Biochemist: A leucine at the end of a helix, just before a glycine and a phenylalanine in a loop, marks our site on RuvA, the Holliday junction branch migration subunit from Flavobacterium psychrophilum. The binder is a nanobody, numbered sequentially along its chain.

The target sequence is: MIAHIQGKLVEKSPTEVVIDCNGVGYHVNISLHTYGLLPTTDFVKLFTHLIIKEDSHSLYGFAEKSEKEIFKLLISVSGIGANIARTMLSSIEPKQIINAIGSGDVGTIQSIKGIGVKTAQRTIIDLKEKVLKLYDLDQVSISQSNTNKDEALSALEVLGFIRKSAEKVVEKIVATMPDATVETIIKQALKNL

The starting nanobody is: QVQLVESGGGLVQAGGSLRLSCAASGRTSDINGIGWFRQAPGKEREFVAAINWSSGSTYYADSVKGRFTISRDNAKNTVYLQMNSLKPEDTAVYYCAAFVRNRDSRYENGIEIYWGQGTQVTVSS

Here is the predicted structure of the unmutated complex.
Amino acid sequence: MIAHIQGKLVEKSPTEVVIDCNGVGYHVNISLHTYGLLPTTDFVKLFTHLIIKEDSHSLYGFAEKSEKEIFKLLISVSGIGANIARTMLSSIEPKQIINAIGSGDVGTIQSIKGIGVKTAQRTIIDLKEKVLKLYDLDQVSISQSNTNKDEALSALEVLGFIRKSAEKVVEKIVATMPDATVETIIKQALKNL
Amino acid sequence: QVQLVESGGGLVQAGGSLRLSCAASGRTSDINGIGWFRQAPGKEREFVAAINWSSGSTYYADSVKGRFTISRDNAKNTVYLQMNSLKPEDTAVYYCAAFVRNRDSRYENGIEIYWGQGTQVTVSS
């Protein structure tokens, strides 16, 4: 129904914005991913998706059309509503959500607040084939992410940490920061070990 | 309880070599490992190399593999970083860090990190 909103960015926060379009202020819910991509100028265009419920209309906005498409995929899963999908896009980069689904990584999906093991499994079952087709996933990209995780664990083990204990922490960090370098993973892991 | 002093930094031409030293003092018997890190201007601190204190096992970041060698001299409580085939992108402040077991550990891993002051390495083109 509403595919995008374009106008003056008059209010913003990490979870919502108001966009003024010729005297009409639209309240638009956003993710932290989109919040980080908002322009420094006062003009903005967001791709949008309208959620209509019996007693509410809620507009969700995205800086990138690719993020909107991921959002629409996520809300198609039983147990994932619009707010949970926004939380997913705020917790993990859109690319990493897609990679986790394509590789069958239940643990990464389950790590997100509000998502239990059954919902994580259903997300993968429902979406894996669609994701592999739509995004043409490159096994090299998935292998590189696993390589950085393994290298960080090896470095931590050399420094004296127990590998199995560190693995839980490192997996969470990689889920949150998919493009993190080995050094960044080590740095973040040291805060929690 | 552990103090670290780095030395050996300086200015060198691309393709050249430097050897950094990290001298540890204090309660060195609790050290599990020593790591070298570096921070270029305007960048975050990044991992370079690590050595296990007891076993001598080593690990290197991909950007320095084959060019840098970490080693130690237990008698001197000193860790060395031999840097060969230096590139301008190796320019940074180099820090050593000691990873020390915390004996009063209510924490699962119980590791404290002690940092040196850093030593400047500048590689001119």

How do they meet?

Structural biologist: Every structure and outcome here is a computed view of the interface, and none is a laboratory measurement. The nanobody's A50 and F99 lie against that leucine, target L159. Binder N52 hydrogen bonds to the backbone of target V158, and binder Y59 to target E151. From the framework, F47 covers target A155 and I186, while E44 forms a salt bridge with target K187.

Biochemist: That design is our reference until something beats it. What does the swap G35→L do, in the nanobody's CDR1?

Structural biologist: It is predicted to bind better and becomes the reference. Glycine only grazes target L159, whereas leucine packs against it, probably filling space beside a hydrophobic side chain. The pose also shifts. Binder N32 leaves target G160 and hydrogen bonds to the L159 backbone, binder F37 meets target E183, and binder F47 loses target I186. Binder E44 trades its salt bridge for contact with target T181.

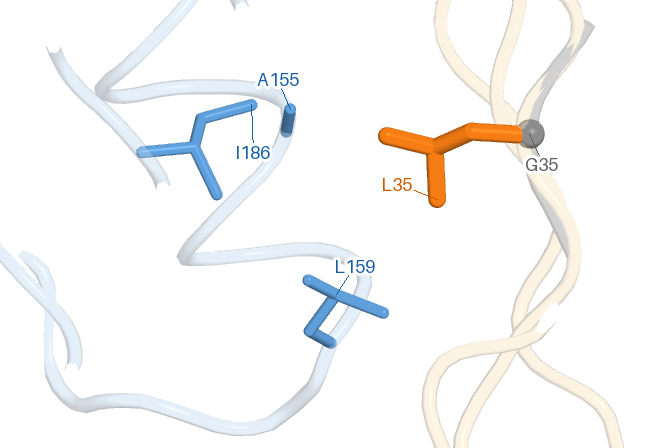
G35→L is shown near target A155, L159 and I186, with the old binder laid onto the new pose, the old side chain gray, the new one orange and target residues blue. The close-ups each come from a single predicted structure, whose polar contacts are dashed; the description keeps to bonds found in a majority of the models.

Biochemist: What about F99→Y, in CDR3?

Structural biologist: That design is predicted to bind far worse. In the reference, the phenylalanine sits among target L159, I186 and L190, but with tyrosine the nanobody cannot be placed reliably. My inference is that this greasy patch has little room for an addition to the ring and offers a hydroxyl no partner.

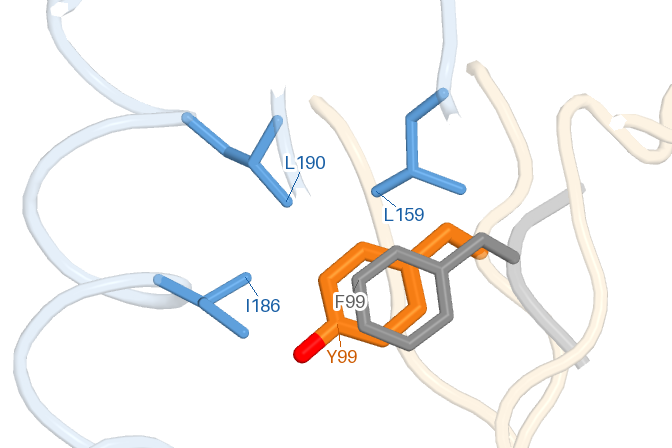
F99→Y is shown with target L159, I186 and L190.

Biochemist: How does L35→G/I111→R/I113→T compare?

Structural biologist: Predicted binding is far worse. The reference sets L35 against target L159, and the CDR3 residues I111 and I113 against target L190 and K187, respectively. The variant has no dependable pose. Replacing hydrophobic side chains with glycine, a charged residue and a small polar one plausibly strips away packing, though no single swap can take the blame.

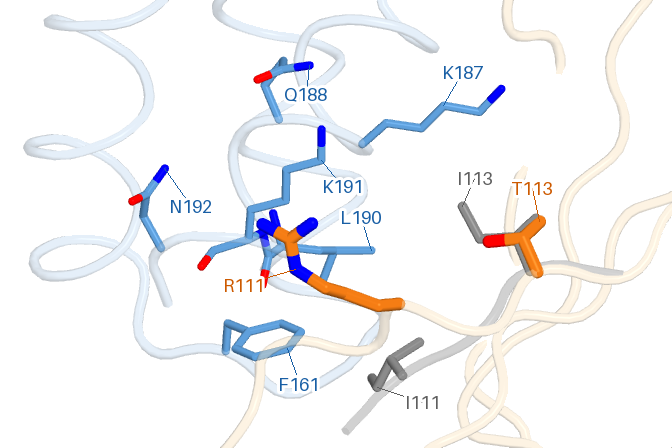
I111→R and I113→T are laid onto the earlier pose, near target F161, K187, L190 and K191.

Biochemist: And I51→M/E108→D/N109→K, spanning CDR2 and CDR3?

Structural biologist: It is predicted to bind worse. Binder N109 rests on target L190 and hydrogen bonds to its backbone, while the lysine only brushes target K191. Binder E108 skims the target's last residues, and the shorter aspartate makes no steady contact. Position 51 stays marginal, moving from target V158 to L159.

Elsewhere, binder A50 and N52 shift their packing from target V158 to L159, binder F47 regains target I186, and binder N32 loses its hydrogen bond. The lost backbone bonds may matter, but the swaps cannot be separated.

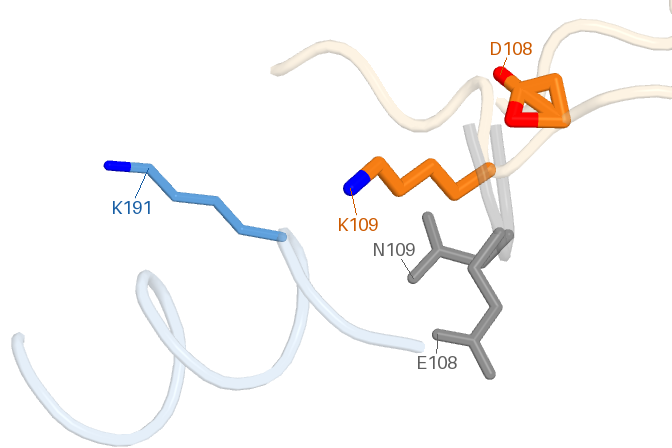
N109→K and E108→D appear near target K191, with the old binder laid onto the new pose.

Biochemist: What happens with I113→F alone?

Structural biologist: The prediction is worse binding. Isoleucine lies along target K187, whose side chain offers a hydrocarbon stretch beneath its charge. With phenylalanine, the arrangement of the complex is uncertain. Both residues are hydrophobic, so the ring's size or shape may be the difficulty.

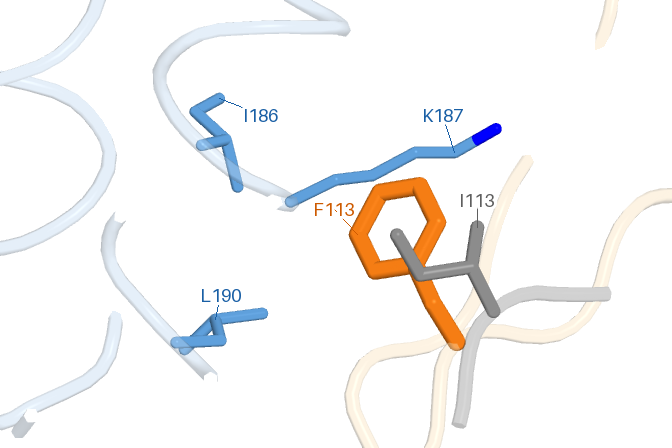
I113→F is shown beside target I186, K187 and L190.

Biochemist: In CDR2, what does A50→M give?

Structural biologist: A design predicted to bind far worse. The alanine's methyl group sits directly against target V158, and no convincing pose emerges with methionine. I suspect the nanobody comes too close to the helix here to accommodate a long side chain.

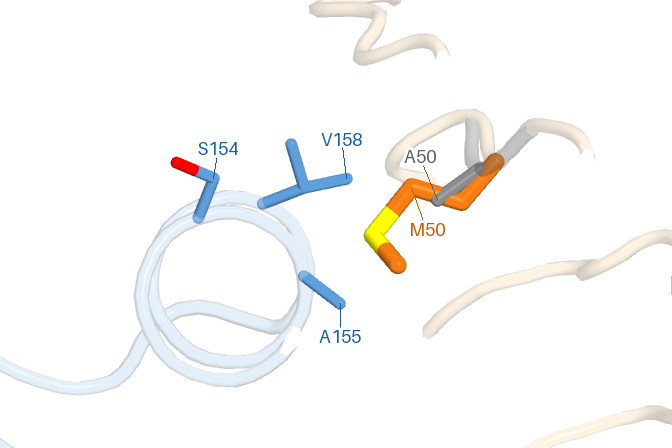
A50→M is laid onto the earlier pose beside target S154, A155 and V158.

Biochemist: How about N32→S, in CDR1?

Structural biologist: This one is predicted to bind worse. Asparagine hydrogen bonds to the backbone of target L159, while the serine design has no trustworthy placement. Serine may be too short to make useful contact of any kind there, so this does not establish that the hydrogen bond itself is required.

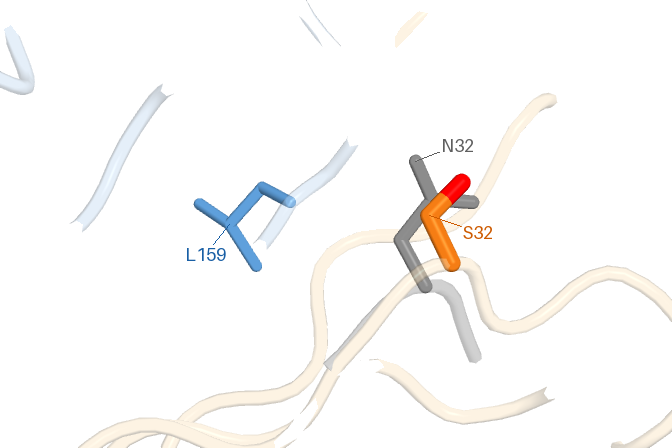
N32→S is shown next to target L159.

Biochemist: What does I111→G do?

Structural biologist: It is also predicted to bind worse. The isoleucine leans on target L190, and without it the pose is unresolved. Glycine removes the hydrophobic side chain and makes the backbone more flexible, either of which could unsettle CDR3.

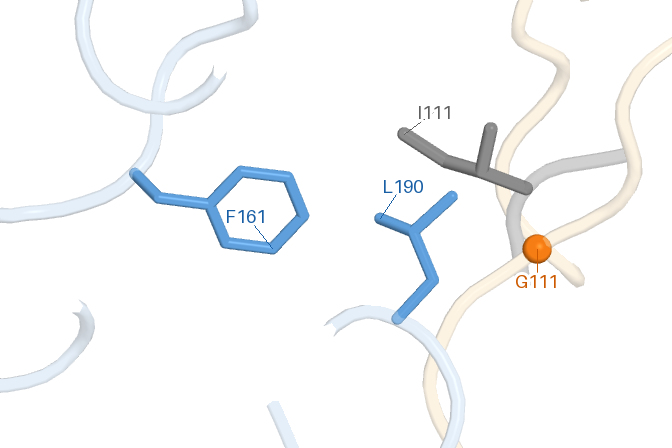
I111→G is shown with target F161 and L190.

Biochemist: Back at binder position 35, how does L35→V fare?

Structural biologist: Modelled binding is worse, so the reference still carries only G35→L. Leucine contacts target L159, whereas valine leaves the docking uncertain. Its shorter reach may be a handicap in this particular background.

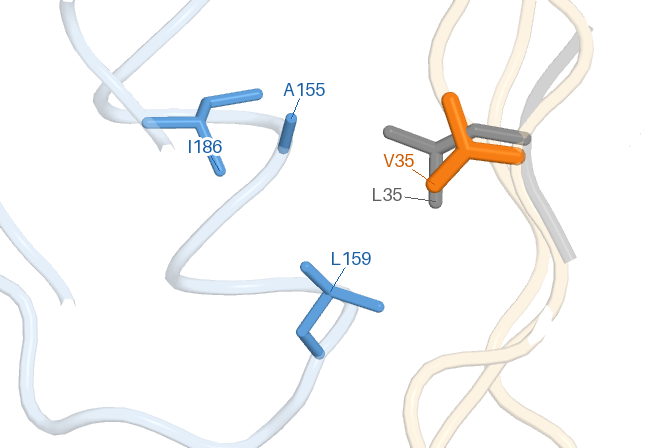
L35→V is shown near target A155, L159 and I186.

Biochemist: What about Y59→T, in CDR2?

Structural biologist: That design is predicted to bind far better and becomes the reference. Tyrosine lies against target E151 and S154. Threonine keeps S154 and exchanges E151 for V158. A compact side chain with a methyl and a hydroxyl seems well suited to a serine and a valine one helical turn apart. The predicted gain comes even though binder R45 now sits near target K187, another positive charge.

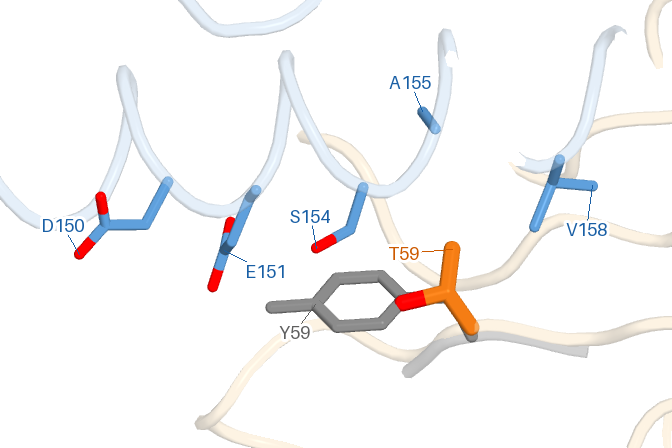
Y59→T is shown along target E151, S154, A155 and V158.

Biochemist: With T59 in place, what does L35→V do?

Structural biologist: Now it is predicted to bind about the same, and the reference keeps leucine. Both side chains pack against target L159. Perhaps T59 steadies the interface enough to tolerate the shorter one. The effect of a swap can depend on the rest of the design.

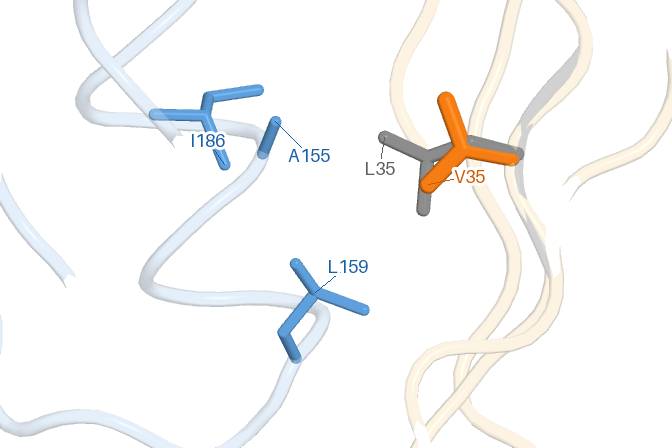
L35→V is drawn with target A155, L159 and I186.

Biochemist: And G33→Y, nearby in CDR1?

Structural biologist: The prediction is far worse binding. Glycine makes only glancing contact with target L159, and the tyrosine design finds no reliable pose. There may be no room for a ring, or the loop may need a backbone shape that glycine adopts easily. The contacts do not decide between these.

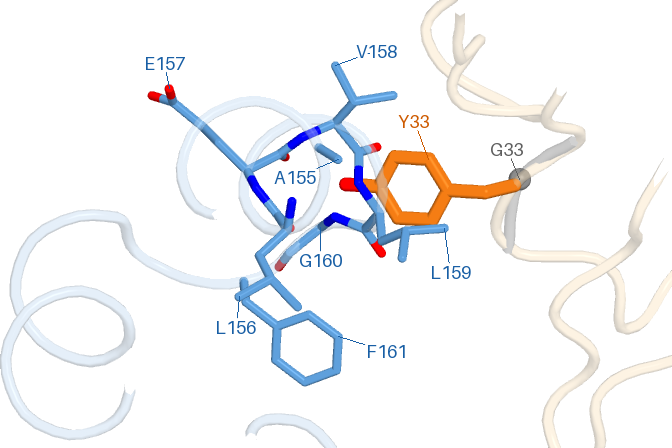
G33→Y is laid onto the earlier pose beside the target stretch from A155 to F161.

Biochemist: How does F99→W turn out?

Structural biologist: It is predicted to bind far worse. Tryptophan keeps the phenylalanine's contacts with target L159, I186 and L190 and adds F161. However, binder N32 loses its bond to the L159 backbone, and binder A50 comes off target V158. The larger ring may wedge neighboring parts of the interface apart. Together with the tyrosine result, this suggests a space sized for phenylalanine.

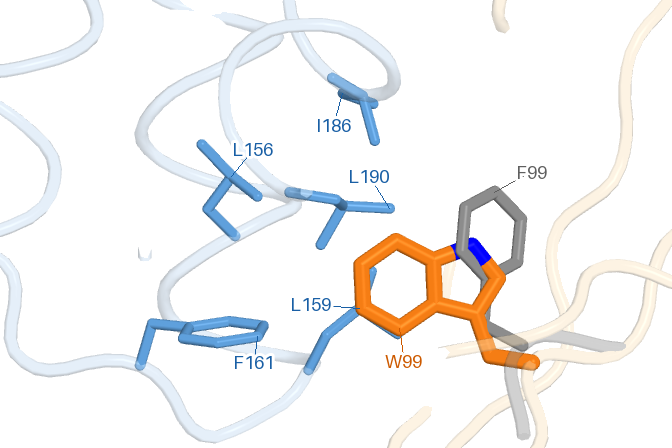
F99→W is shown among target L159, F161, I186 and L190.

Biochemist: What about N32→I/L35→M/T58→F, across CDR1 and CDR2?

Structural biologist: The combination is predicted to bind better, and all three swaps enter the reference. Isoleucine replaces the asparagine's backbone hydrogen bond with packing against target L159. Methionine retains the leucine's contact with L159 and also reaches target A155 and I186, as a long, flexible side chain can. Binder position 58 only skims target V158 before and after. Broader hydrophobic packing is a reasonable explanation, but no swap is tested alone.

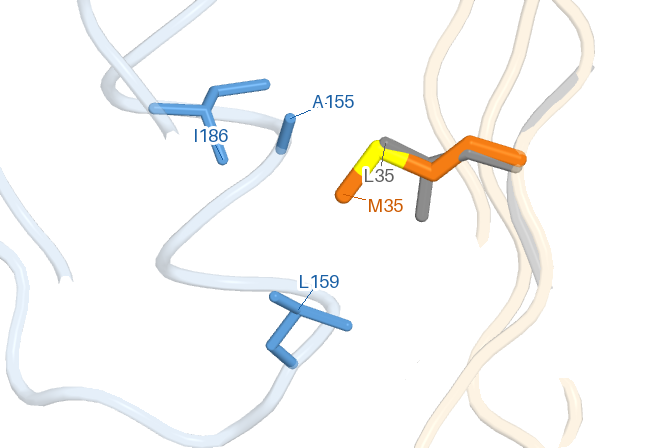
L35→M is shown with target A155, L159 and I186.

Biochemist: And I32→L/N52→S/N109→D?

Structural biologist: Predicted binding is essentially unchanged, so the reference stays. Where isoleucine packs against target L159, leucine just brushes V158 and L159. Serine keeps the asparagine's packing on target V158 but loses the backbone hydrogen bond. Binder N109 scarcely reaches target L190 by now, and aspartate has no steady contact. The contacts do not explain why these losses cost so little.

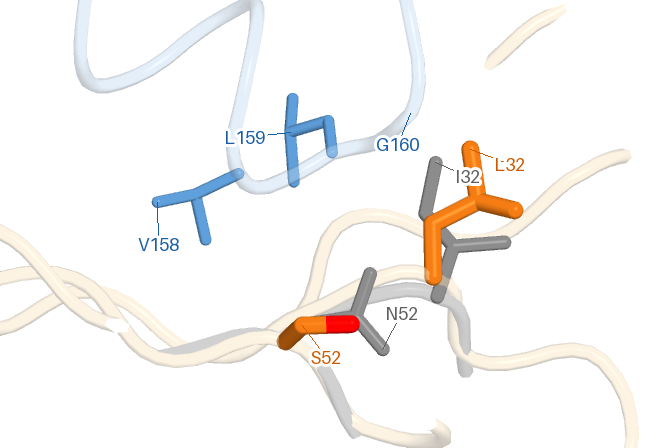
N52→S and I32→L are shown near target V158, L159 and G160.

Biochemist: Which design comes out best overall?

Structural biologist: The one carrying N32→I/G35→M/T58→F/Y59→T relative to the start. It is predicted to bind far better than the starting nanobody, and its interface is modelled with confidence.

Its sequence is: QVQLVESGGGLVQAGGSLRLSCAASGRTSDIIGIMWFRQAPGKEREFVAAINWSSGSFTYADSVKGRFTISRDNAKNTVYLQMNSLKPEDTAVYYCAAFVRNRDSRYENGIEIYWGQGTQVTVSS

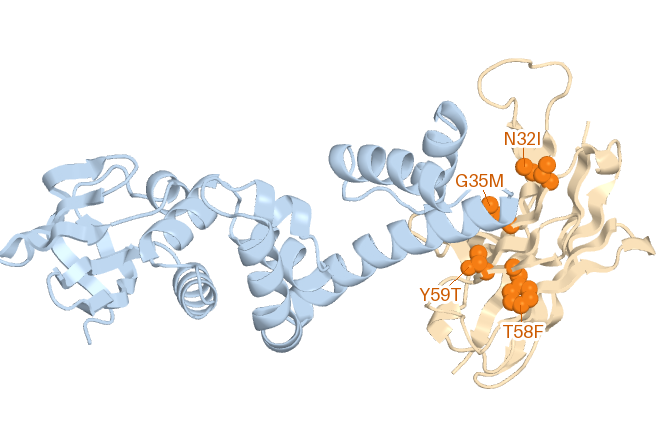
The whole final complex is shown with the target pale blue, the binder pale orange and the side chains that differ from the start as orange spheres.

Biochemist: So what does this target want from a binder?

Structural biologist: The predictions favor closely fitted hydrophobic cover over target A155, V158, L159, I186 and L190. On the binder, that means phenylalanine at 99 and an aliphatic side chain at 35, such as leucine or methionine, with valine tolerated alongside T59. Threonine at 59, facing target S154 and V158, gives the largest predicted gain of any single swap. Isoleucines at binder 111 and 113 cover target L190 and K187, while framework F37, F47 and W115 extend the packing and R45 forms a salt bridge with target E183.

The hydrogen bonds from binder 32 and 52 to the target backbone appear dispensable, at least in combined swaps, although serine alone at 32 is disfavored. The predictions argue against bulk at binder 33 and 50, tyrosine or tryptophan at 99, phenylalanine at 113, and removing the side chain at 111. They favor small residues where the nanobody approaches the target closely, and nonpolar ones of matching size where there is space to fill.